The target was D-beta-hydroxybutyrate dehydrogenase from Pseudomonadota, or possibly one domain of it. The site was an exposed strand edge with helices on either side.

Target sequence: MYKRQKSAYVAAKHALLGLSKVLAKEGAAHNVRSHVVCPGFVRTPLVDKQIPEQAKELGISEEDVVKKVMLGGTVDGVFTTVEDVAETVRFLASFPSAALTGQSFVVSHGWFMQ

Starting binder, a minibinder of 87 residues: MDLLEALLMYGTILEIRQKDGAILIVVPVPPPFALDDEDMIEVNVYRDENGKEQVREESEDNPPDVVAYARVPKDRLEELKEAVKQQ

Computed backbone of the complex, before any changes:
Amino acid sequence: MYKRQKSAYVAAKHALLGLSKVLAKEGAAHNVRSHVVCPGFVRTPLVDKQIPEQAKELGISEEDVVKKVMLGGTVDGVFTTVEDVAETVRFLASFPSAALTGQSFVVSHGWFMQ
Amino acid sequence: MDLLEALLMYGTILEIRQKDGAILIVVPVPPPFALDDEDMIEVNVYRDENGKEQVREESEDNPPDVVAYARVPKDRLEELKEAVKQQ
């Protein structure tokens, strides 16, 4: 199940990479830049809901859902924060030219690497 | 937590207006993928008469000074409105 969720995320991310490139190319005539910012696990209400559900399904503790299932793929066992994602968004929005457009940025503590 | 940070908890598509164009930033739902994306609504970020950013559900009668668009879960709209008040 969790491999399927990660695989679906990876597949959706690849589709979004293609979309970002098309939007950047088509939008250039209108001074439009486009990016994808892909967070890893963020401690959200959705994650909070999933923790007890996955603990029950897998027969493990909630701590082990977090530590092993959600954060096990990270290099440091840490959730991405909305602040991390917001800083990335602000950087991209404030960049002064189209020299940076059509790209994707993974903000995940290494949960996913390209 | 400011309005941008509040929006980013939900997986969103941001269209942020700039001087002579825009930047489009797609932030997919963080893992695990949301099964409730059918309950998403579109919201406007607009500047009110005092110059403060506000958020409301998109409608045909949207305010004229819309500065960004986002898609968010319907049941989080009140949380976004509260985040605006904390600015």

Structures and binding effects alike came from computer models, and none was measured. The binder laid its second strand alongside target residues N31 to V37, and its first helix against the target helix bearing V82 to A93. Every replacement was made in the binder, and each candidate was built on, and compared with, the best design so far.

The first candidate, Q18->L with V27->I, ranked higher, and both replacements were kept. Leucine 18 gave up glutamine's hydrogen bond to the backbone of target A93 and rested against that alanine instead. The binder's strand also slid by one residue, so that its positions 23, 25 and 27 now made the backbone hydrogen bonds. Position 27, formerly against target P39, paired with target H35 and V37 and reached L16 and S20. Better nonpolar packing may have contributed, but the whole pose had changed.

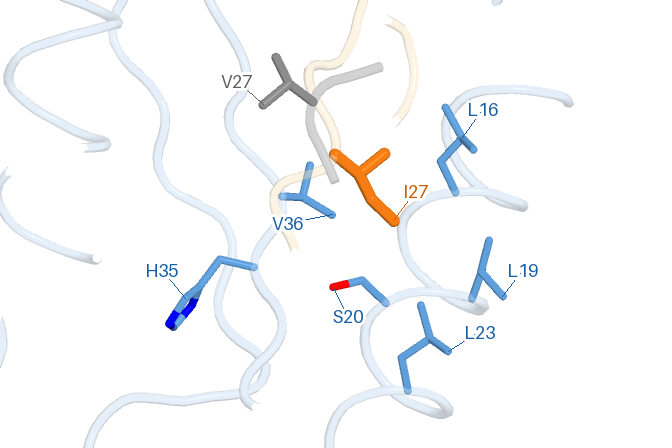
V27->I near target L16, L19 and S20, with the old binder overlaid on the new pose, the old side chain gray, the new one orange and target residues blue. These views use one predicted model apiece and draw its polar contacts as dashes; the text counts only contacts that most of the models share.

E5->K together with L18->F was expected to hurt binding badly. Lysine turned a like-charge encounter with target E83 into a salt bridge, and phenylalanine still touched target A93. Neither contact explained the drop, although the pose shifted, perhaps to accommodate the larger ring.

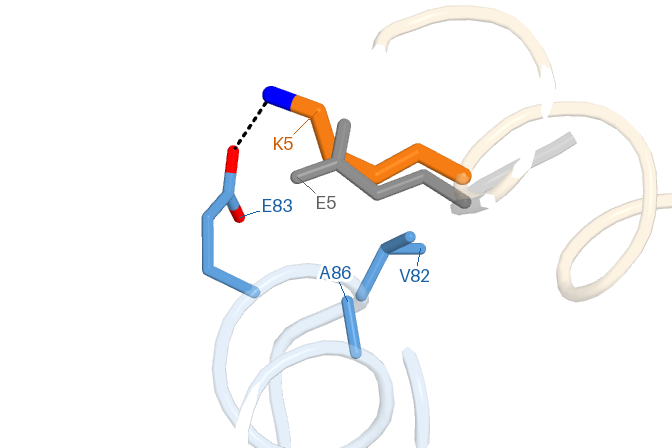
E5->K beside target V82, E83 and A86.

A candidate combining L8->W and V29->Y ranked lower. Leucine 8 had fitted against target V85, A86 and V89, whereas tryptophan met V82 and V85. Tyrosine 29 added a hydrogen bond to the backbone of target Y9 but lost target V36. Both rings may have been too bulky for places that suited aliphatic side chains.

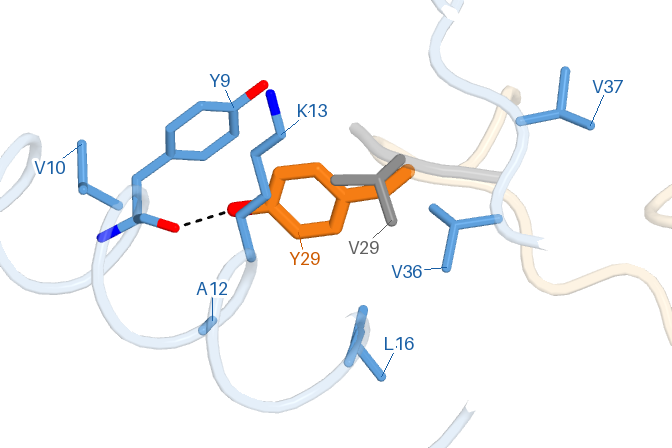
V29->Y among target Y9, A12, K13 and L16.

With L4->I and L8->K, the design ranked far lower, and no reliable binding arrangement emerged. The two leucines had shared target A86 and V89. Lysine brought a charge to this nonpolar patch, and isoleucine, which branches close to the backbone, suits a helix less well than leucine. Either could have unsettled the interface.

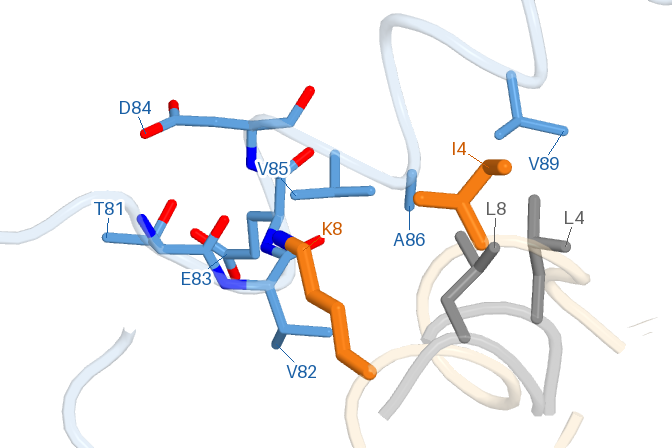
L4->I and L8->K overlaid on the earlier pose, near target V85, A86 and V89.

The pair I23->T and P28->Q was expected to help, and the candidate became the best design so far. Threonine preserved isoleucine's backbone bonds to target N31 and R33 and its contact with V32. Proline 28 had only grazed target V37, while glutamine lay against P39. Removing a proline, which fits poorly within a strand, may have eased the pairing, though the two effects were not separated.

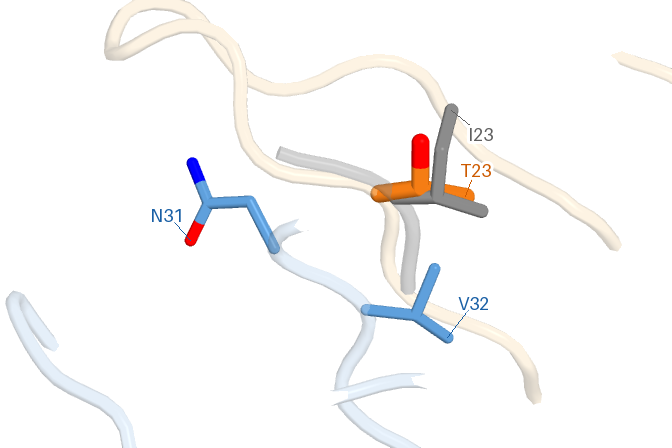
I23->T next to target N31 and V32.

I25->Q with F33->W left the ranking essentially unchanged and was not adopted. Glutamine 25 maintained the backbone pairing, but traded packing on target L23 and V32 for a hydrogen bond to S34. In the binder's loop, tryptophan 33 held target V42 and T44 and lost P45. The new polar bond may have offset the lost packing.

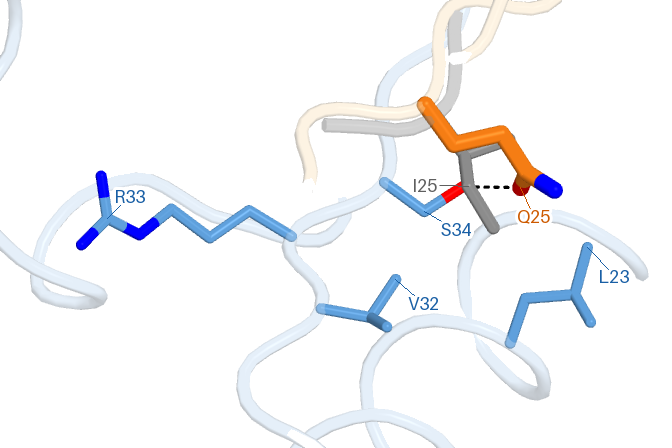
I25->Q with target L23, V32 and S34.

Replacing two strand neighbours, I25->M and V26->F, sent the design far down the ranking. Methionine lost target L23 and V32. Phenylalanine added target H35 and L92 to valine's partners, V37 and V89, and the pose shifted. Since glutamine 25 had shed the same contacts without an overall penalty, crowding by the ring was a plausible cause.

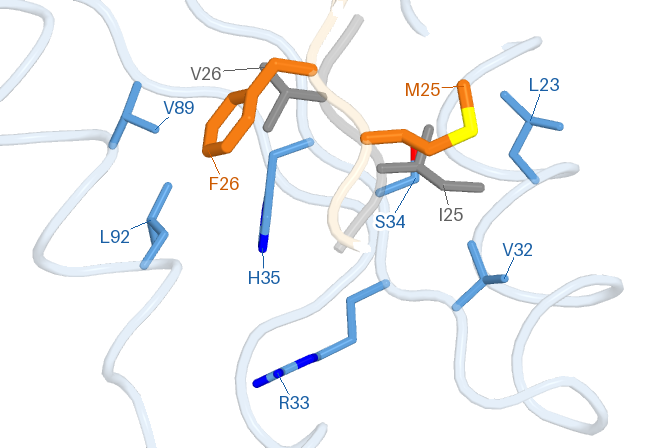
I25->M and V26->F amid target L23, V32, H35, V89 and L92.

E5->N, combined with F33->W, was expected to hurt. Asparagine stayed against target V82 and replaced the repulsion with E83 by a hydrogen bond. Tryptophan touched target T44 and P45 but not V42. Its earlier appearance in a neutral pair cast some suspicion on asparagine, a weaker helix former than glutamate.

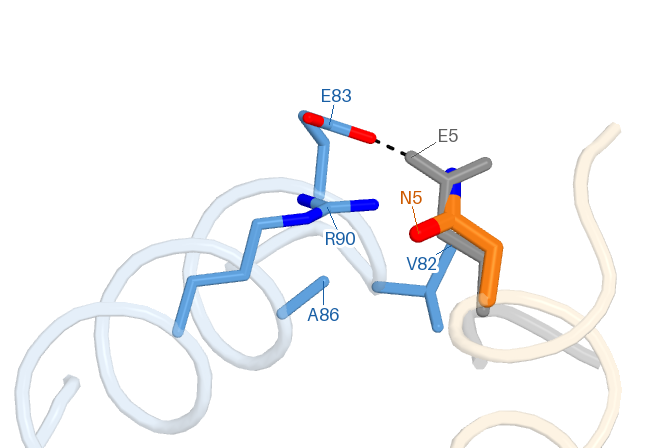
E5->N facing target V82, E83, A86 and R90.

The candidate carrying E5->V and I25->P ranked much lower, and the model could not place it with confidence. Isoleucine 25 had made backbone hydrogen bonds with target R33 and H35. Proline has no amide hydrogen to donate, so it probably broke the middle of the pairing. Valine may also have weakened the binder's helix where glutamate had met target V82.

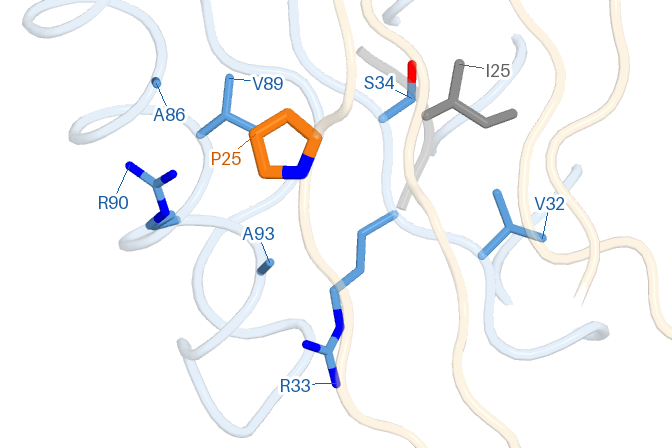
I25->P overlaid on the earlier pose, with target V32, R33 and S34.

L4->F plus E5->K ranked lower. Phenylalanine retained leucine's partners, target A86, V89 and R90, and lysine again formed a salt bridge with target E83. However, binder D2 lost its bridge to target R90, and binder Q28 left target P39. Gaining one charge pair had come with losing another.

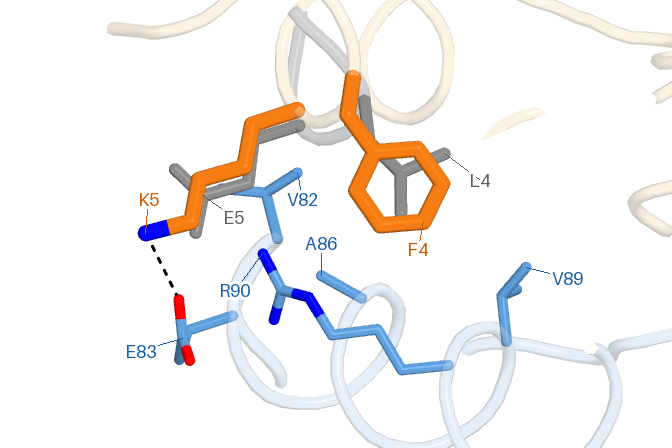
L4->F and E5->K along target V82, E83, A86, V89 and R90.

Next came A22->K with Y69->R, which ranked higher and was carried forward. Lysine 22 lay against target N31, which alanine had hardly reached. Neither residue at position 69 touched the target consistently, so any effect there was presumably indirect. Elsewhere, binder E5 gained a salt bridge to target R90, and binder V29 and P30 engaged target Y9. Binder D20 lost its bridge to target R33, and binder Q28 its contact with P39. The benefit may have come from this wider resettling.

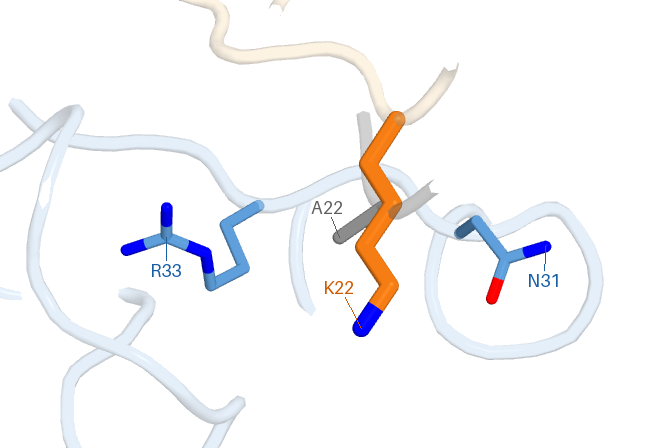
A22->K close to target N31 and R33.

Introducing E5->S and D36->L was expected to hurt. Serine scarcely reached the target helix, giving up both the packing on V82 and the bridge to R90. Leucine 36 met target A8, whereas aspartate had met L46, and binder P30 and P31 lost contacts with target Y9, G40 and F41. Both helix and loop appeared to have loosened.

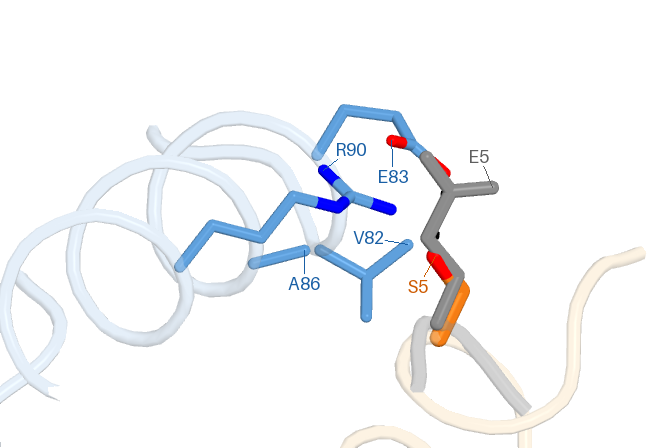
E5->S opposite target V82, E83, A86 and R90.

L4->E with L18->K ranked far lower. Glutamate 4 touched target R90 but lost A86 and V89, and binder E5 lost its bridge to R90. Lysine 18 hydrogen-bonded to the backbone of target A93, yet brought a positive charge near target R33. Lost nonpolar packing and added repulsion were both likely costs.

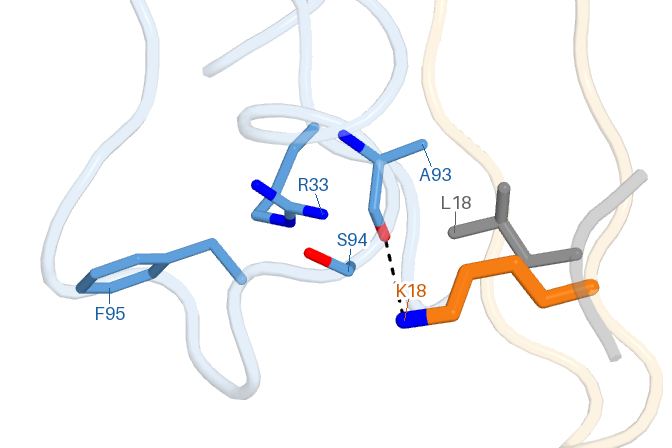
L18->K near target R33 and A93.

A large drop in rank also followed T23->K and Q28->F. Lysine reproduced threonine's contacts with target N31, V32 and R33. Phenylalanine packed against target V37, V85 and V89, where glutamine had had little contact, while binder V26 lost V89 and binder E5 lost its bridge to R90. The ring may have displaced a neighbour that already fitted well.

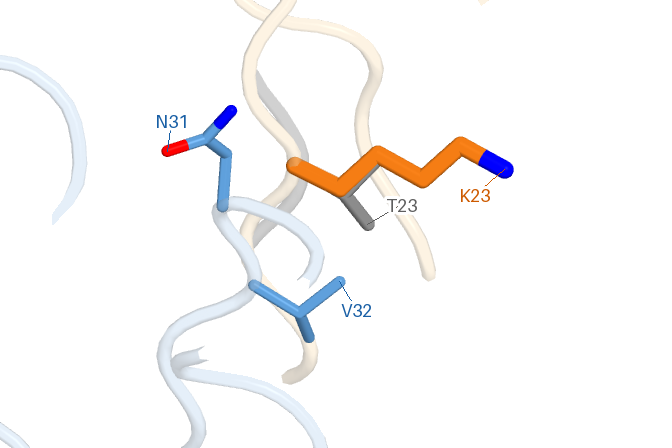
T23->K alongside target N31 and V32.

The replacements L8->E and L24->Y were together expected to hurt. Glutamate 8 lost target A86 and V89 and lay against V82 and V85, poor partners for a charge. Tyrosine added target H35 to leucine's R33, L92 and A93. Meanwhile binder L4 came away from target V89 and binder L18 from A93, suggesting a disturbance along the target helix.

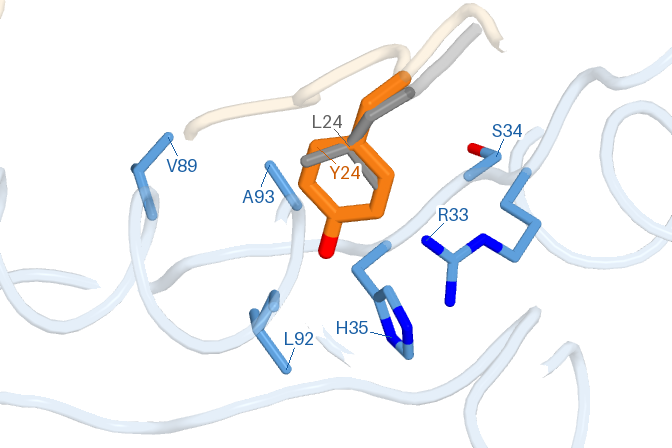
L24->Y among target R33, H35, L92 and A93.

D2->L with L18->Q produced a lower-ranked candidate. Leucine 2 could not replace aspartate's salt bridge to target R90 and hardly touched it. Glutamine 18 restored the original hydrogen bond to target A93 at the expense of leucine's packing. This was consistent with a preference for leucine at 18, but the lost bridge could equally have been responsible.

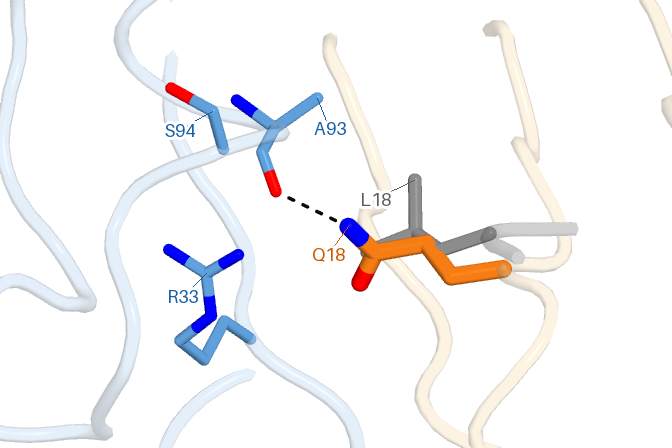
L18->Q beside target R33 and A93.

When L24->K was paired with I25->V, the design ranked lower. The strand slipped out of register: lysine 24 took over the backbone bonds to target N31 and R33, abandoning leucine's contacts with L92 and A93. Valine 25 lost isoleucine's backbone pairing and lay against target R33 and A93. The slip may have spared lysine a nonpolar position next to an arginine.

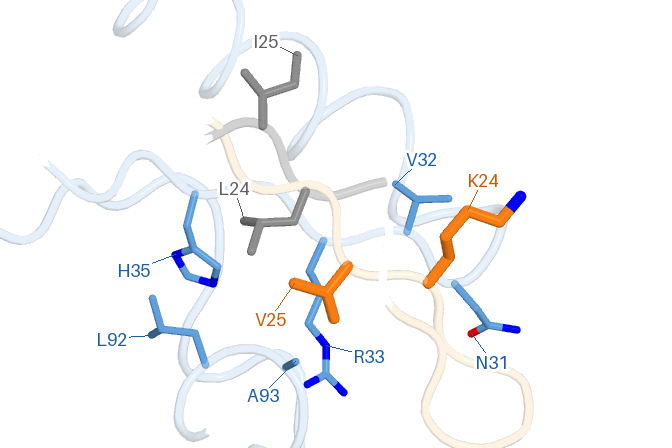
L24->K and I25->V near target N31, R33, L92 and A93, with the old binder overlaid on the new pose.

L4->K and L24->V were jointly expected to hurt. Lysine 4 lost leucine's packing on target A86, V89 and R90 and put a like charge beside R90, whose bridges to binder D2 and E5 both disappeared. The shorter valine reached target A93 but no longer R33 or L92. Repulsion and an underfilled space probably both contributed.

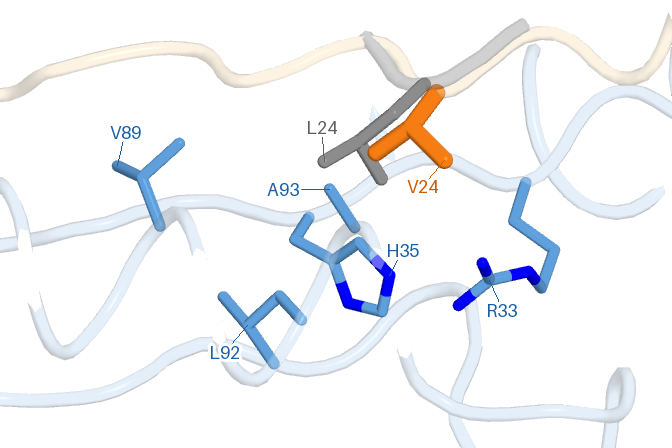
L24->V with target R33, L92 and A93.

E5->R with I27->E ranked lower. Arginine formed a salt bridge with target E83 in place of glutamate's bridge to R90. Glutamate 27 kept the backbone pairing but lost all of isoleucine's packing on target L16, L19, S20 and V36. That largely nonpolar pocket offered little to a carboxylate, a likely reason for the decline.

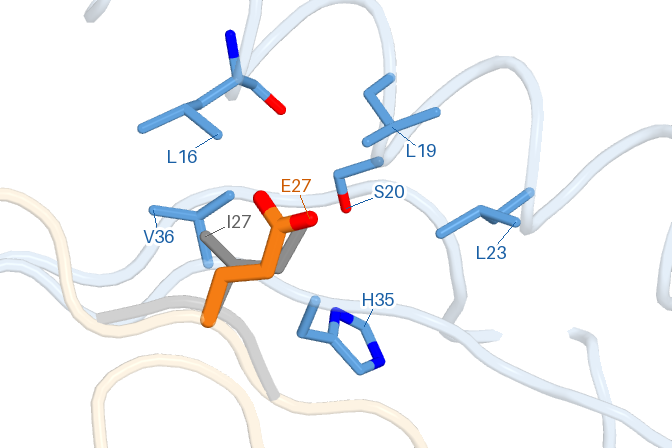
I27->E by target L16, L19, S20 and V36.

The best design overall carried Q18->L, A22->K, I23->T, V27->I, P28->Q and Y69->R. It ranked far higher than the starting binder, and its interface was predicted with confidence.

Final sequence: MDLLEALLMYGTILEIRLKDGKTLIVIQVPPPFALDDEDMIEVNVYRDENGKEQVREESEDNPPDVVARARVPKDRLEELKEAVKQQ

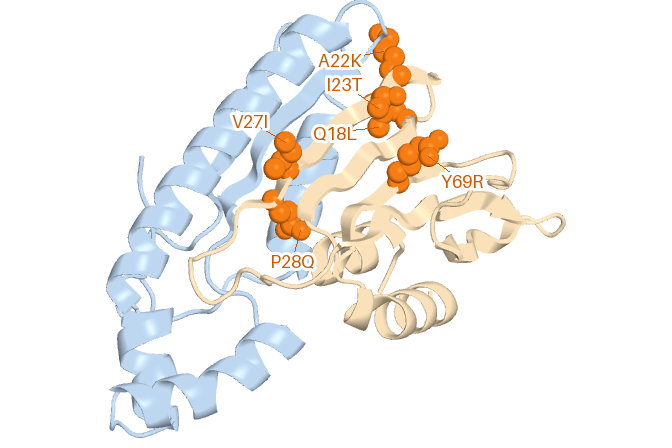
The whole final complex, with the target pale blue, the binder pale orange and side chains that differ from the start shown as orange spheres.

Because replacements came in pairs, the preferences at single positions remained inferences. The predictions favored a binder strand paired with target N31, R33, H35 and V37 through binder positions 23, 25, 27 and 29, uninterrupted by proline. On one face, I27 and V29 suited the surface around target L16 and V36, while position 25 appeared to tolerate glutamine as well as isoleucine. On the other, binder L24 and V26 joined L4, L8 and L18 in covering the target helix from V85 to A93 with medium-sized aliphatic side chains.

Around this core, the predictions favored acidic binder residues at 2 and 5 for target R90, accommodated polar or charged ones at 22, 23 and 28, and retained the loop from 30 to 36 against target Y9, F41 and L46. They weighed against charges or large rings in the aliphatic positions, and against positive side chains at binder 4 and 18, near target R90 and R33. No candidate that gained a salt bridge to target E83 ranked higher.